Student: The target is a DUF4625 domain-containing protein from Bacteroidota: MKQLTKSFIFLGLFLSFQSCKKEEPSPFPEIEFISISSTEVVEFENQLEVIISYSDVNGDLGTIDADDLTLKVKDSRLDDFDWYHVPPLAPNSEELELEGTFSIHLNPLFLLGNGDDESTNFSIQLKDRAQNWSNQITTPTVSIRDSL

The starting antibody Fv is: VH: QVQLTESGPGLVAPSQSLSITCTVSGFSLTDYGVHWVRQPPGKGLEWLVVIYKDDAEKYNSALKSRLSISKDNSKSQVFLKMNSLQTDDTAMYYCARLDERGYWGQGTTLTVSS VL: DIELTQSPATLSVTPGDSVSLSCRASQSVNHRLHWYQQKSHESPRLLIKYASIRSSGIPSRFSGSGSGTDFTLSINSVETEDFGMYFCQQSFSPLYTFGGGTKLEIK

Computed backbone of the complex, before any changes:
Amino acid sequence: MKQLTKSFIFLGLFLSFQSCKKEEPSPFPEIEFISISSTEVVEFENQLEVIISYSDVNGDLGTIDADDLTLKVKDSRLDDFDWYHVPPLAPNSEELELEGTFSIHLNPLFLLGNGDDESTNFSIQLKDRAQNWSNQITTPTVSIRDSL
Amino acid sequence: QVQLTESGPGLVAPSQSLSITCTVSGFSLTDYGVHWVRQPPGKGLEWLVVIYKDDAEKYNSALKSRLSISKDNSKSQVFLKMNSLQTDDTAMYYCARLDERGYWGQGTTLTVSS
Amino acid sequence: DIELTQSPATLSVTPGDSVSLSCRASQSVNHRLHWYQQKSHESPRLLIKYASIRSSGIPSRFSGSGSGTDFTLSINSVETEDFGMYFCQQSFSPLYTFGGGTKLEIK
């Protein structure tokens, strides 16, 4: 959106007014990494939980239809994505900015190679109902070891 | 344009070994894994093996003792070997990228006949 | 290994009919369930990925639903080019498996 009224930064003694300028909200959802339940797992046994924060000025994150998948996660070792259903994250109010946290339970991990240990991380993105993708975030490194 | 092409011997006697080559183009074997899948005449699909972009390998557990996979990244080729062939190994053999894009070769027929 | 059971084995229909094909997994595969179409003498073609996402170029009459253990492929108003075999496949386990297939044939 073009800033027509712009009040750009005026001179000197206007520093206090500059701090009051309201920025145009982004139409895209924003996410941040909060935590991962462990950075060390045994293949097939541990189910990792990733907690992210979200910010959505349009209140349009998540879907009622469980088949309408809007969250994707990629293991850096693989070509595939995991897709997840996100239920509606808004309270029953359409006009409020939404901030909160969401828990992702990752699929079990396995070793790809013949060695005893591997490392990976996960990239995470979600989209809103208007099909706008969030920024991408990356988890810390996770070590995966042999189940035996 | 992504393409996978299988080539193999066609007809092989029982107890011998199979060697099939998958030649790929339009992508690098350092970026994507390649799978082998077979289909006996008139039957369903059976997953055999994968070689991942980092050379890791996973095998169908029932066939693991008879299978091996390898690749040559510089030649864009993936190789399937199967030992101790039997008549029930008669099938169409496919190489494929079974990622979200779903690319398959045209397949090559193997007949094991005594 | 994760077993995928498809039903029915055969569907005989007239073009214009709507149909549903079932795939049941022996354990949860979350959303890592994919549907393939195979016409006579052709390689399999990916129709639906991750249970419900149409692959590129797939007509909107194809749709998928489900998660966990129970999955459905729906074809709204079958066309003559839709006859053939349909397979489900799971990629949840590193040991991939396919279902036995459903044959869609003209009545």

Tutor: All structures and binding effects here come from computation, not measurement.

Student: Numbering each chain sequentially, light I53 rests on target W83, and light F92 on target N107 and P108. What is the net effect of light I53V with F92Y?

Tutor: A large predicted loss in binding. Light V53 has no lasting contact, and light Y92 keeps N107 but loses P108. Valine may be too short to reach W83, though either mutation could be responsible.

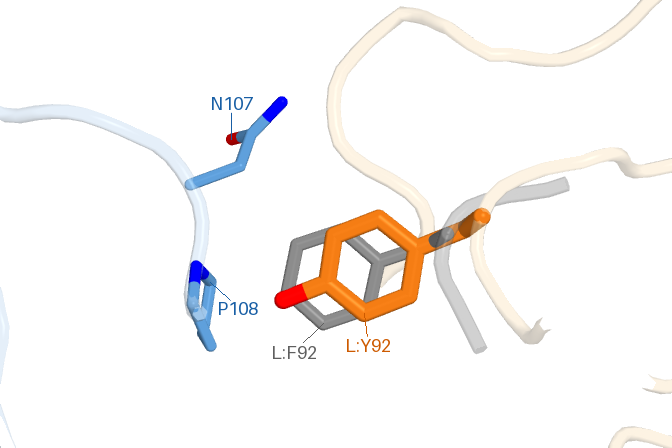
Light F92Y by target N107 and P108, with the old side chain gray, the new one orange and target residues blue. Each close-up shows one of several predicted models, with close polar atoms joined by dashes; only those that persist from model to model count as bonds in the text.

Student: Light S52 lies against target D67 and hydrogen-bonds to its backbone, while light P94 sits on target F44 and F110. Which way would light S52T with P94F move binding?

Tutor: Sharply downward, by prediction. The variant has no reliable placement on the target. Both mutations add bulk, so crowding is possible, but contacts can't confirm it.

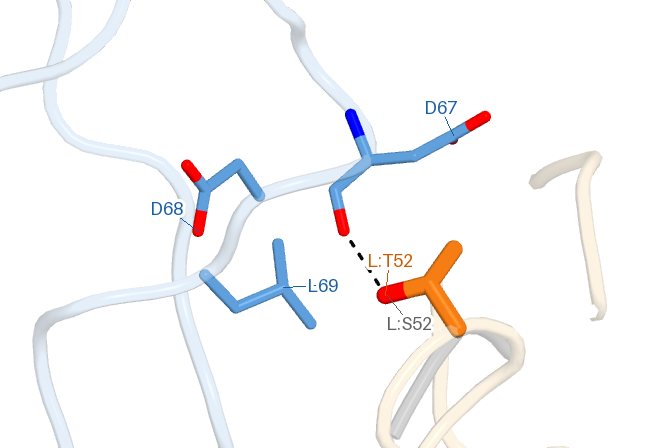
Light S52T with target D67, D68 and L69.

Student: Heavy K53 forms a salt bridge with target D79. Tell me if heavy K53T compromises binding when joined by light P94Y, at the proline on target F44 and F110.

Tutor: Yes, predicted binding suffers badly, and the arrangement becomes uncertain. Threonine can't form that salt bridge, but losing the proline could matter as much.

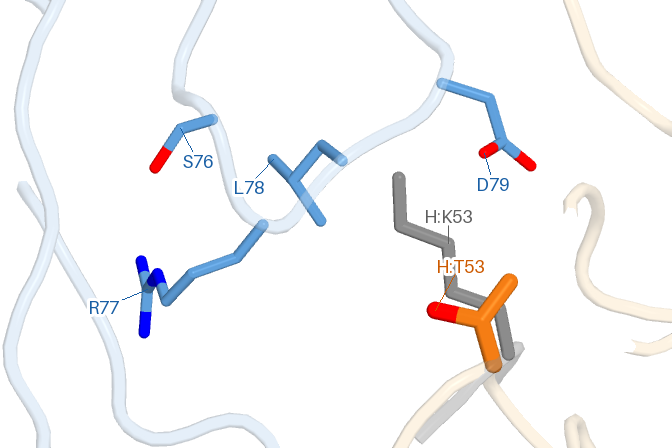
Heavy K53T, laid onto the baseline's pose, with target S76, R77, L78 and D79.

Student: Heavy A56 touches target L112, and light R32 makes salt bridges to target D80 and D82. Your verdict on heavy A56W with light R32L: tighter, looser or the same?

Tutor: Much looser in the model, with no dependable pose. Leucine can't balance those acidic residues, and tryptophan may not fit beside L112. Their effects can't be separated.

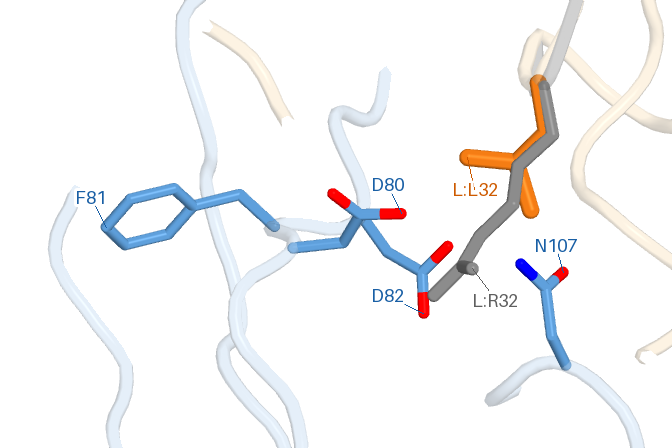
Light R32L, superimposed on the baseline's pose, with target D80, F81, D82 and N107.

Student: Light F92 and P94 together cover target N107, P108, F44 and F110. Would light F92M with P94A bind any differently from the baseline?

Tutor: Yes, far more weakly, it's predicted. No convincing complex emerges. Both replacements are nonpolar, so perhaps this patch needs the shape of one or both rings.

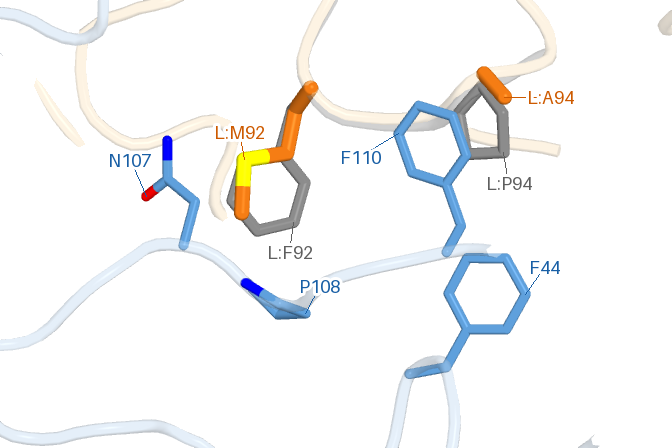
Light F92M and P94A, laid onto the baseline's pose, with target F44, N107, P108 and F110.

Student: Does light P94L alone, changing that contact with target F44 and F110, push affinity up or down?

Tutor: Predicted affinity goes well down, and the pose is uncertain. Proline restrains the backbone, so it may hold CDR-L3 in a shape that phenylalanine, tyrosine, alanine and leucine don't maintain.

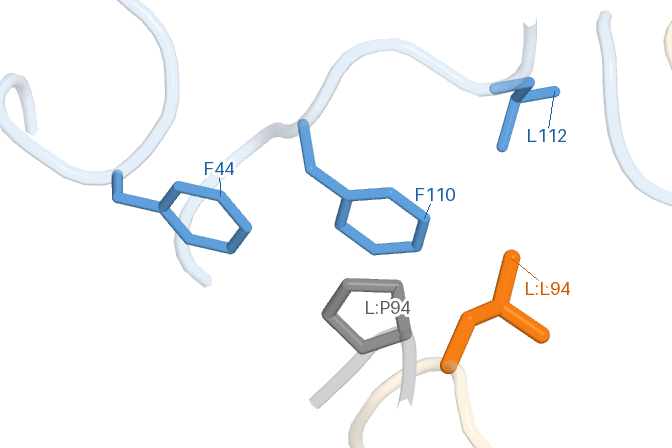
Light P94L with target F44, F110 and L112.

Student: Light S91 only grazes target D80. What is the net effect of light S91N?

Tutor: A predicted gain in binding, making this the baseline. Light N91 hydrogen-bonds to D80, probably because its amide reaches farther than serine's hydroxyl. Heavy K53 and K58 also gain hydrogen bonds to the backbone of target S76 and L112, respectively.

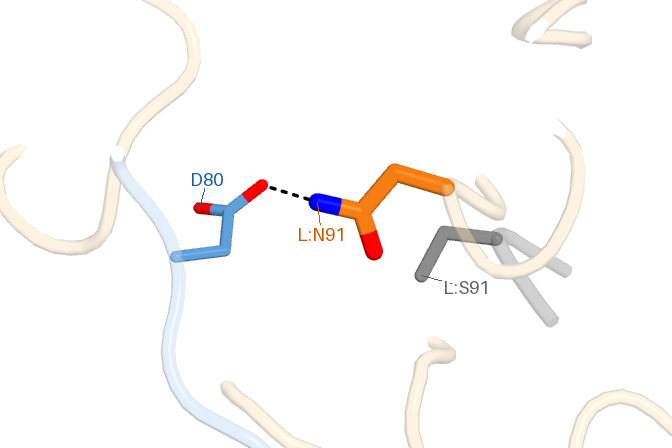
Light S91N with target D80.

Student: Heavy A56 rests against target L112, and light I53 against target W83. In what direction would heavy A56D with light I53M move binding?

Tutor: Steeply downward, the prediction says, with no trustworthy pose. A charge beside leucine could be costly, but this pair doesn't tell us which mutation is at fault.

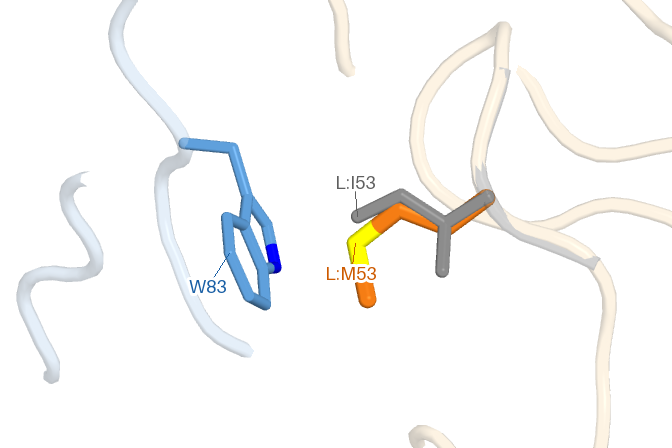
Light I53M, overlaid on the baseline's pose, with target W83.

Student: Does heavy A56D by itself, at that contact with target L112, compromise binding?

Tutor: Yes, severely, as modelled. The antibody adopts a different pose, where heavy D56 has no consistent contact. This mutation is enough for a large loss. A small nonpolar residue seems to suit the spot, which also fits the tryptophan variant.

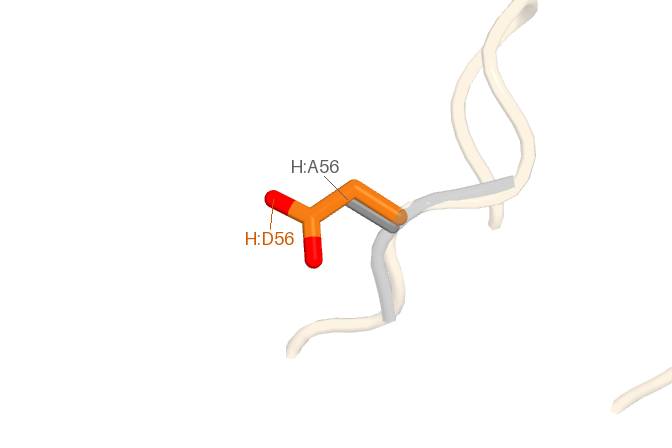
Heavy A56D, with the old binder laid onto the new pose and no target residue near enough to draw.

Student: In the current baseline, light P94 lies on target F110. Is light P94L tighter, looser or the same here?

Tutor: Much looser again, by prediction. Leucine touches target L78, F110 and L112, yet light H31 loses its hydrogen bond to the backbone of target W83. The added packing may come at the price of shifting the light chain's fit.

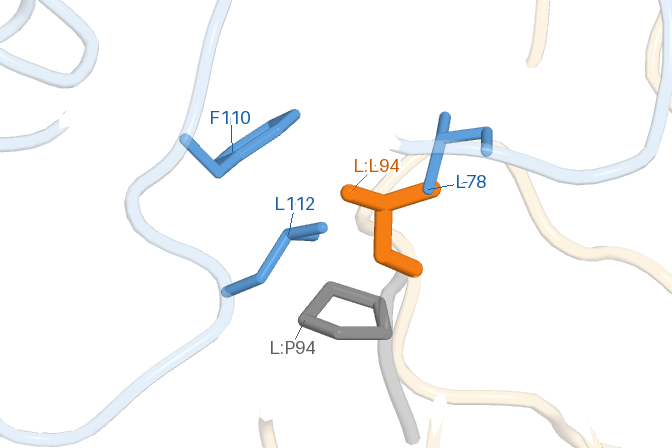
Light P94L with target L78, F110 and L112.

Student: Light I53 contacts target W83, while light S93 has no regular partner. Would light I53M with S93G bind differently?

Tutor: Yes, it's predicted to bind far more strongly, and both mutations join light S91N in the baseline. Light M53 spans target L69 and W83, and light G93 just brushes target F110. Heavy K53 picks up a salt bridge to target D79 and a hydrogen bond to the backbone of target L78. On the other hand, heavy D99 comes near the like-charged D79, and heavy K58 loses its bond to the backbone of target L112.

Methionine's length may fill the hydrophobic patch, and glycine may let CDR-L3 settle, but neither is tested alone. The earlier loss with light I53M could have come entirely from heavy A56D.

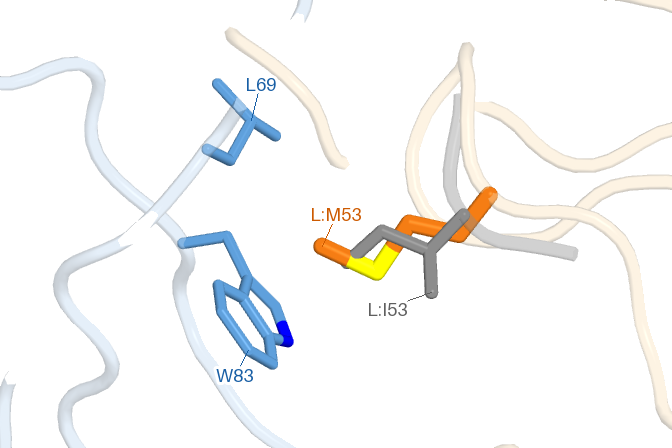
Light I53M with target L69 and W83.

Student: Heavy K53 now pairs with target D79, bonds to the backbone of target S76 and L78, and lies along target R77, near the like-charged target K74. Light G93 skims target F110. Do heavy K53Y and light G93L push affinity up or down?

Tutor: Far down, in the prediction, leaving the placement unresolved. Tyrosine, like threonine, lacks the positive charge that suits D79, but leucine might also crowd CDR-L3.

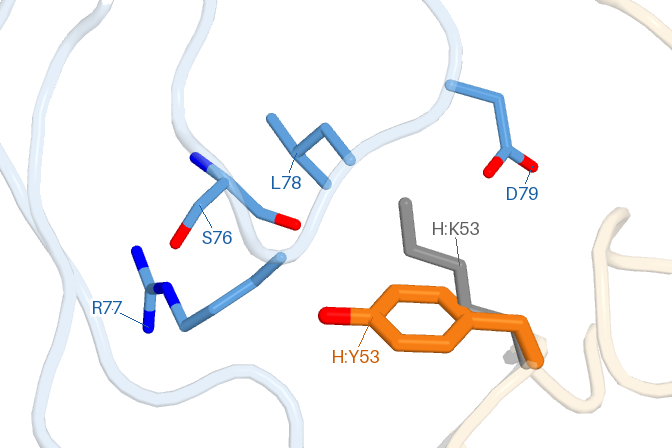
Heavy K53Y, laid onto the baseline's pose, with target S76, R77, L78 and D79.

Student: What is the net effect of light G93D alone, at that faint contact with target F110?

Tutor: A large computed loss, without a credible pose. So slight a contact doesn't explain it. Perhaps the loop tolerates little beyond glycine or serine here, and a charge beside F110 may add to the cost.

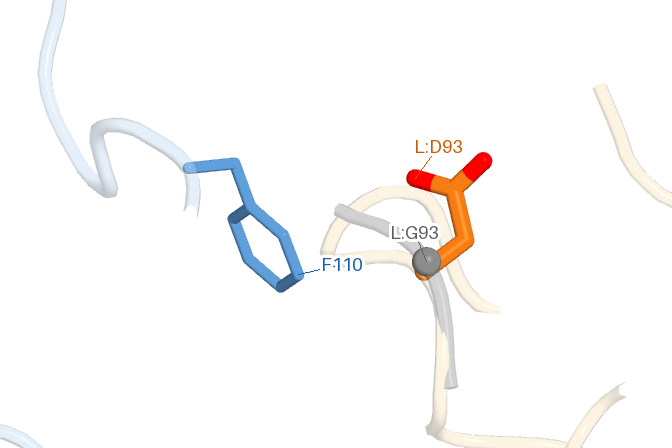
Light G93D, superimposed on the baseline's pose, with target F110.

Student: Heavy E57 sits at the fringe of target L112, G113 and N114. Which way would heavy E57V move binding?

Tutor: Predicted binding stays about where it is, so the baseline keeps glutamate. Valine makes the same glancing contacts, suggesting that this side chain contributes little.

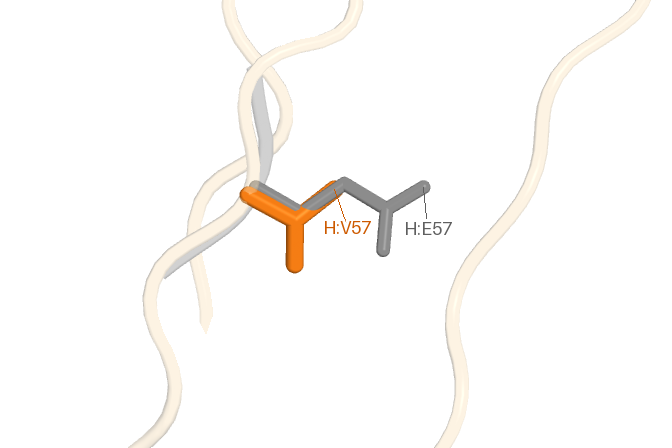
Heavy E57V, with no target residue close enough to draw.

Student: Which design comes out best, and what does this target want?

Tutor: The one with light I53M, S91N and S93G, predicted to bind far better than the start, with a confidently modelled interface: VH: QVQLTESGPGLVAPSQSLSITCTVSGFSLTDYGVHWVRQPPGKGLEWLVVIYKDDAEKYNSALKSRLSISKDNSKSQVFLKMNSLQTDDTAMYYCARLDERGYWGQGTTLTVSS VL: DIELTQSPATLSVTPGDSVSLSCRASQSVNHRLHWYQQKSHESPRLLIKYASMRSSGIPSRFSGSGSGTDFTLSINSVETEDFGMYFCQQNFGPLYTFGGGTKLEIK

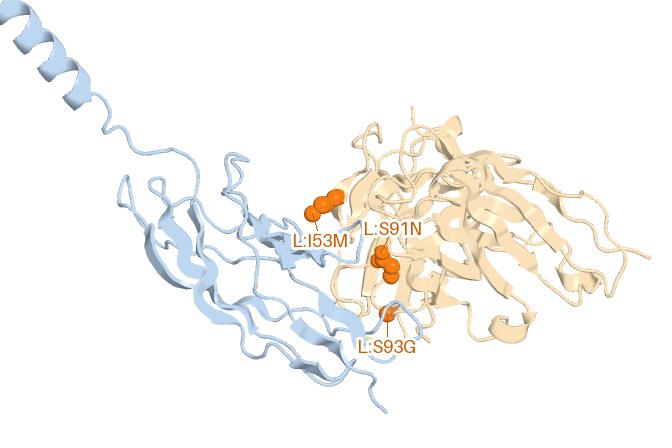
The final complex, with the target pale blue, the binder pale orange and side chains that differ from the start as orange spheres.

Tutor: The predictions favor positive charges and hydrogen-bond donors facing the target's acidic stretch: heavy K53 at D79, light R32 at D80 and D82, and light N91 at D80. Of these, only the asparagine's benefit is isolated.

Around them, the models favor well-fitted nonpolar surfaces. Light M53 covers target L69 and W83, light Y50 meets target F81 and W83, and heavy Y52 and the small heavy A56 meet target L112. In CDR-L3, they favor light F92 on target N107 and P108, a tiny residue at light 93, and the rigid light P94 on target F44 and F110.

They argue most clearly against replacing that proline or putting aspartate at heavy 56 or light 93. Paired mutations also caution against removing the positive charges or shortening light 53. Extra contacts alone aren't enough: the predictions favor those that preserve the surrounding fit.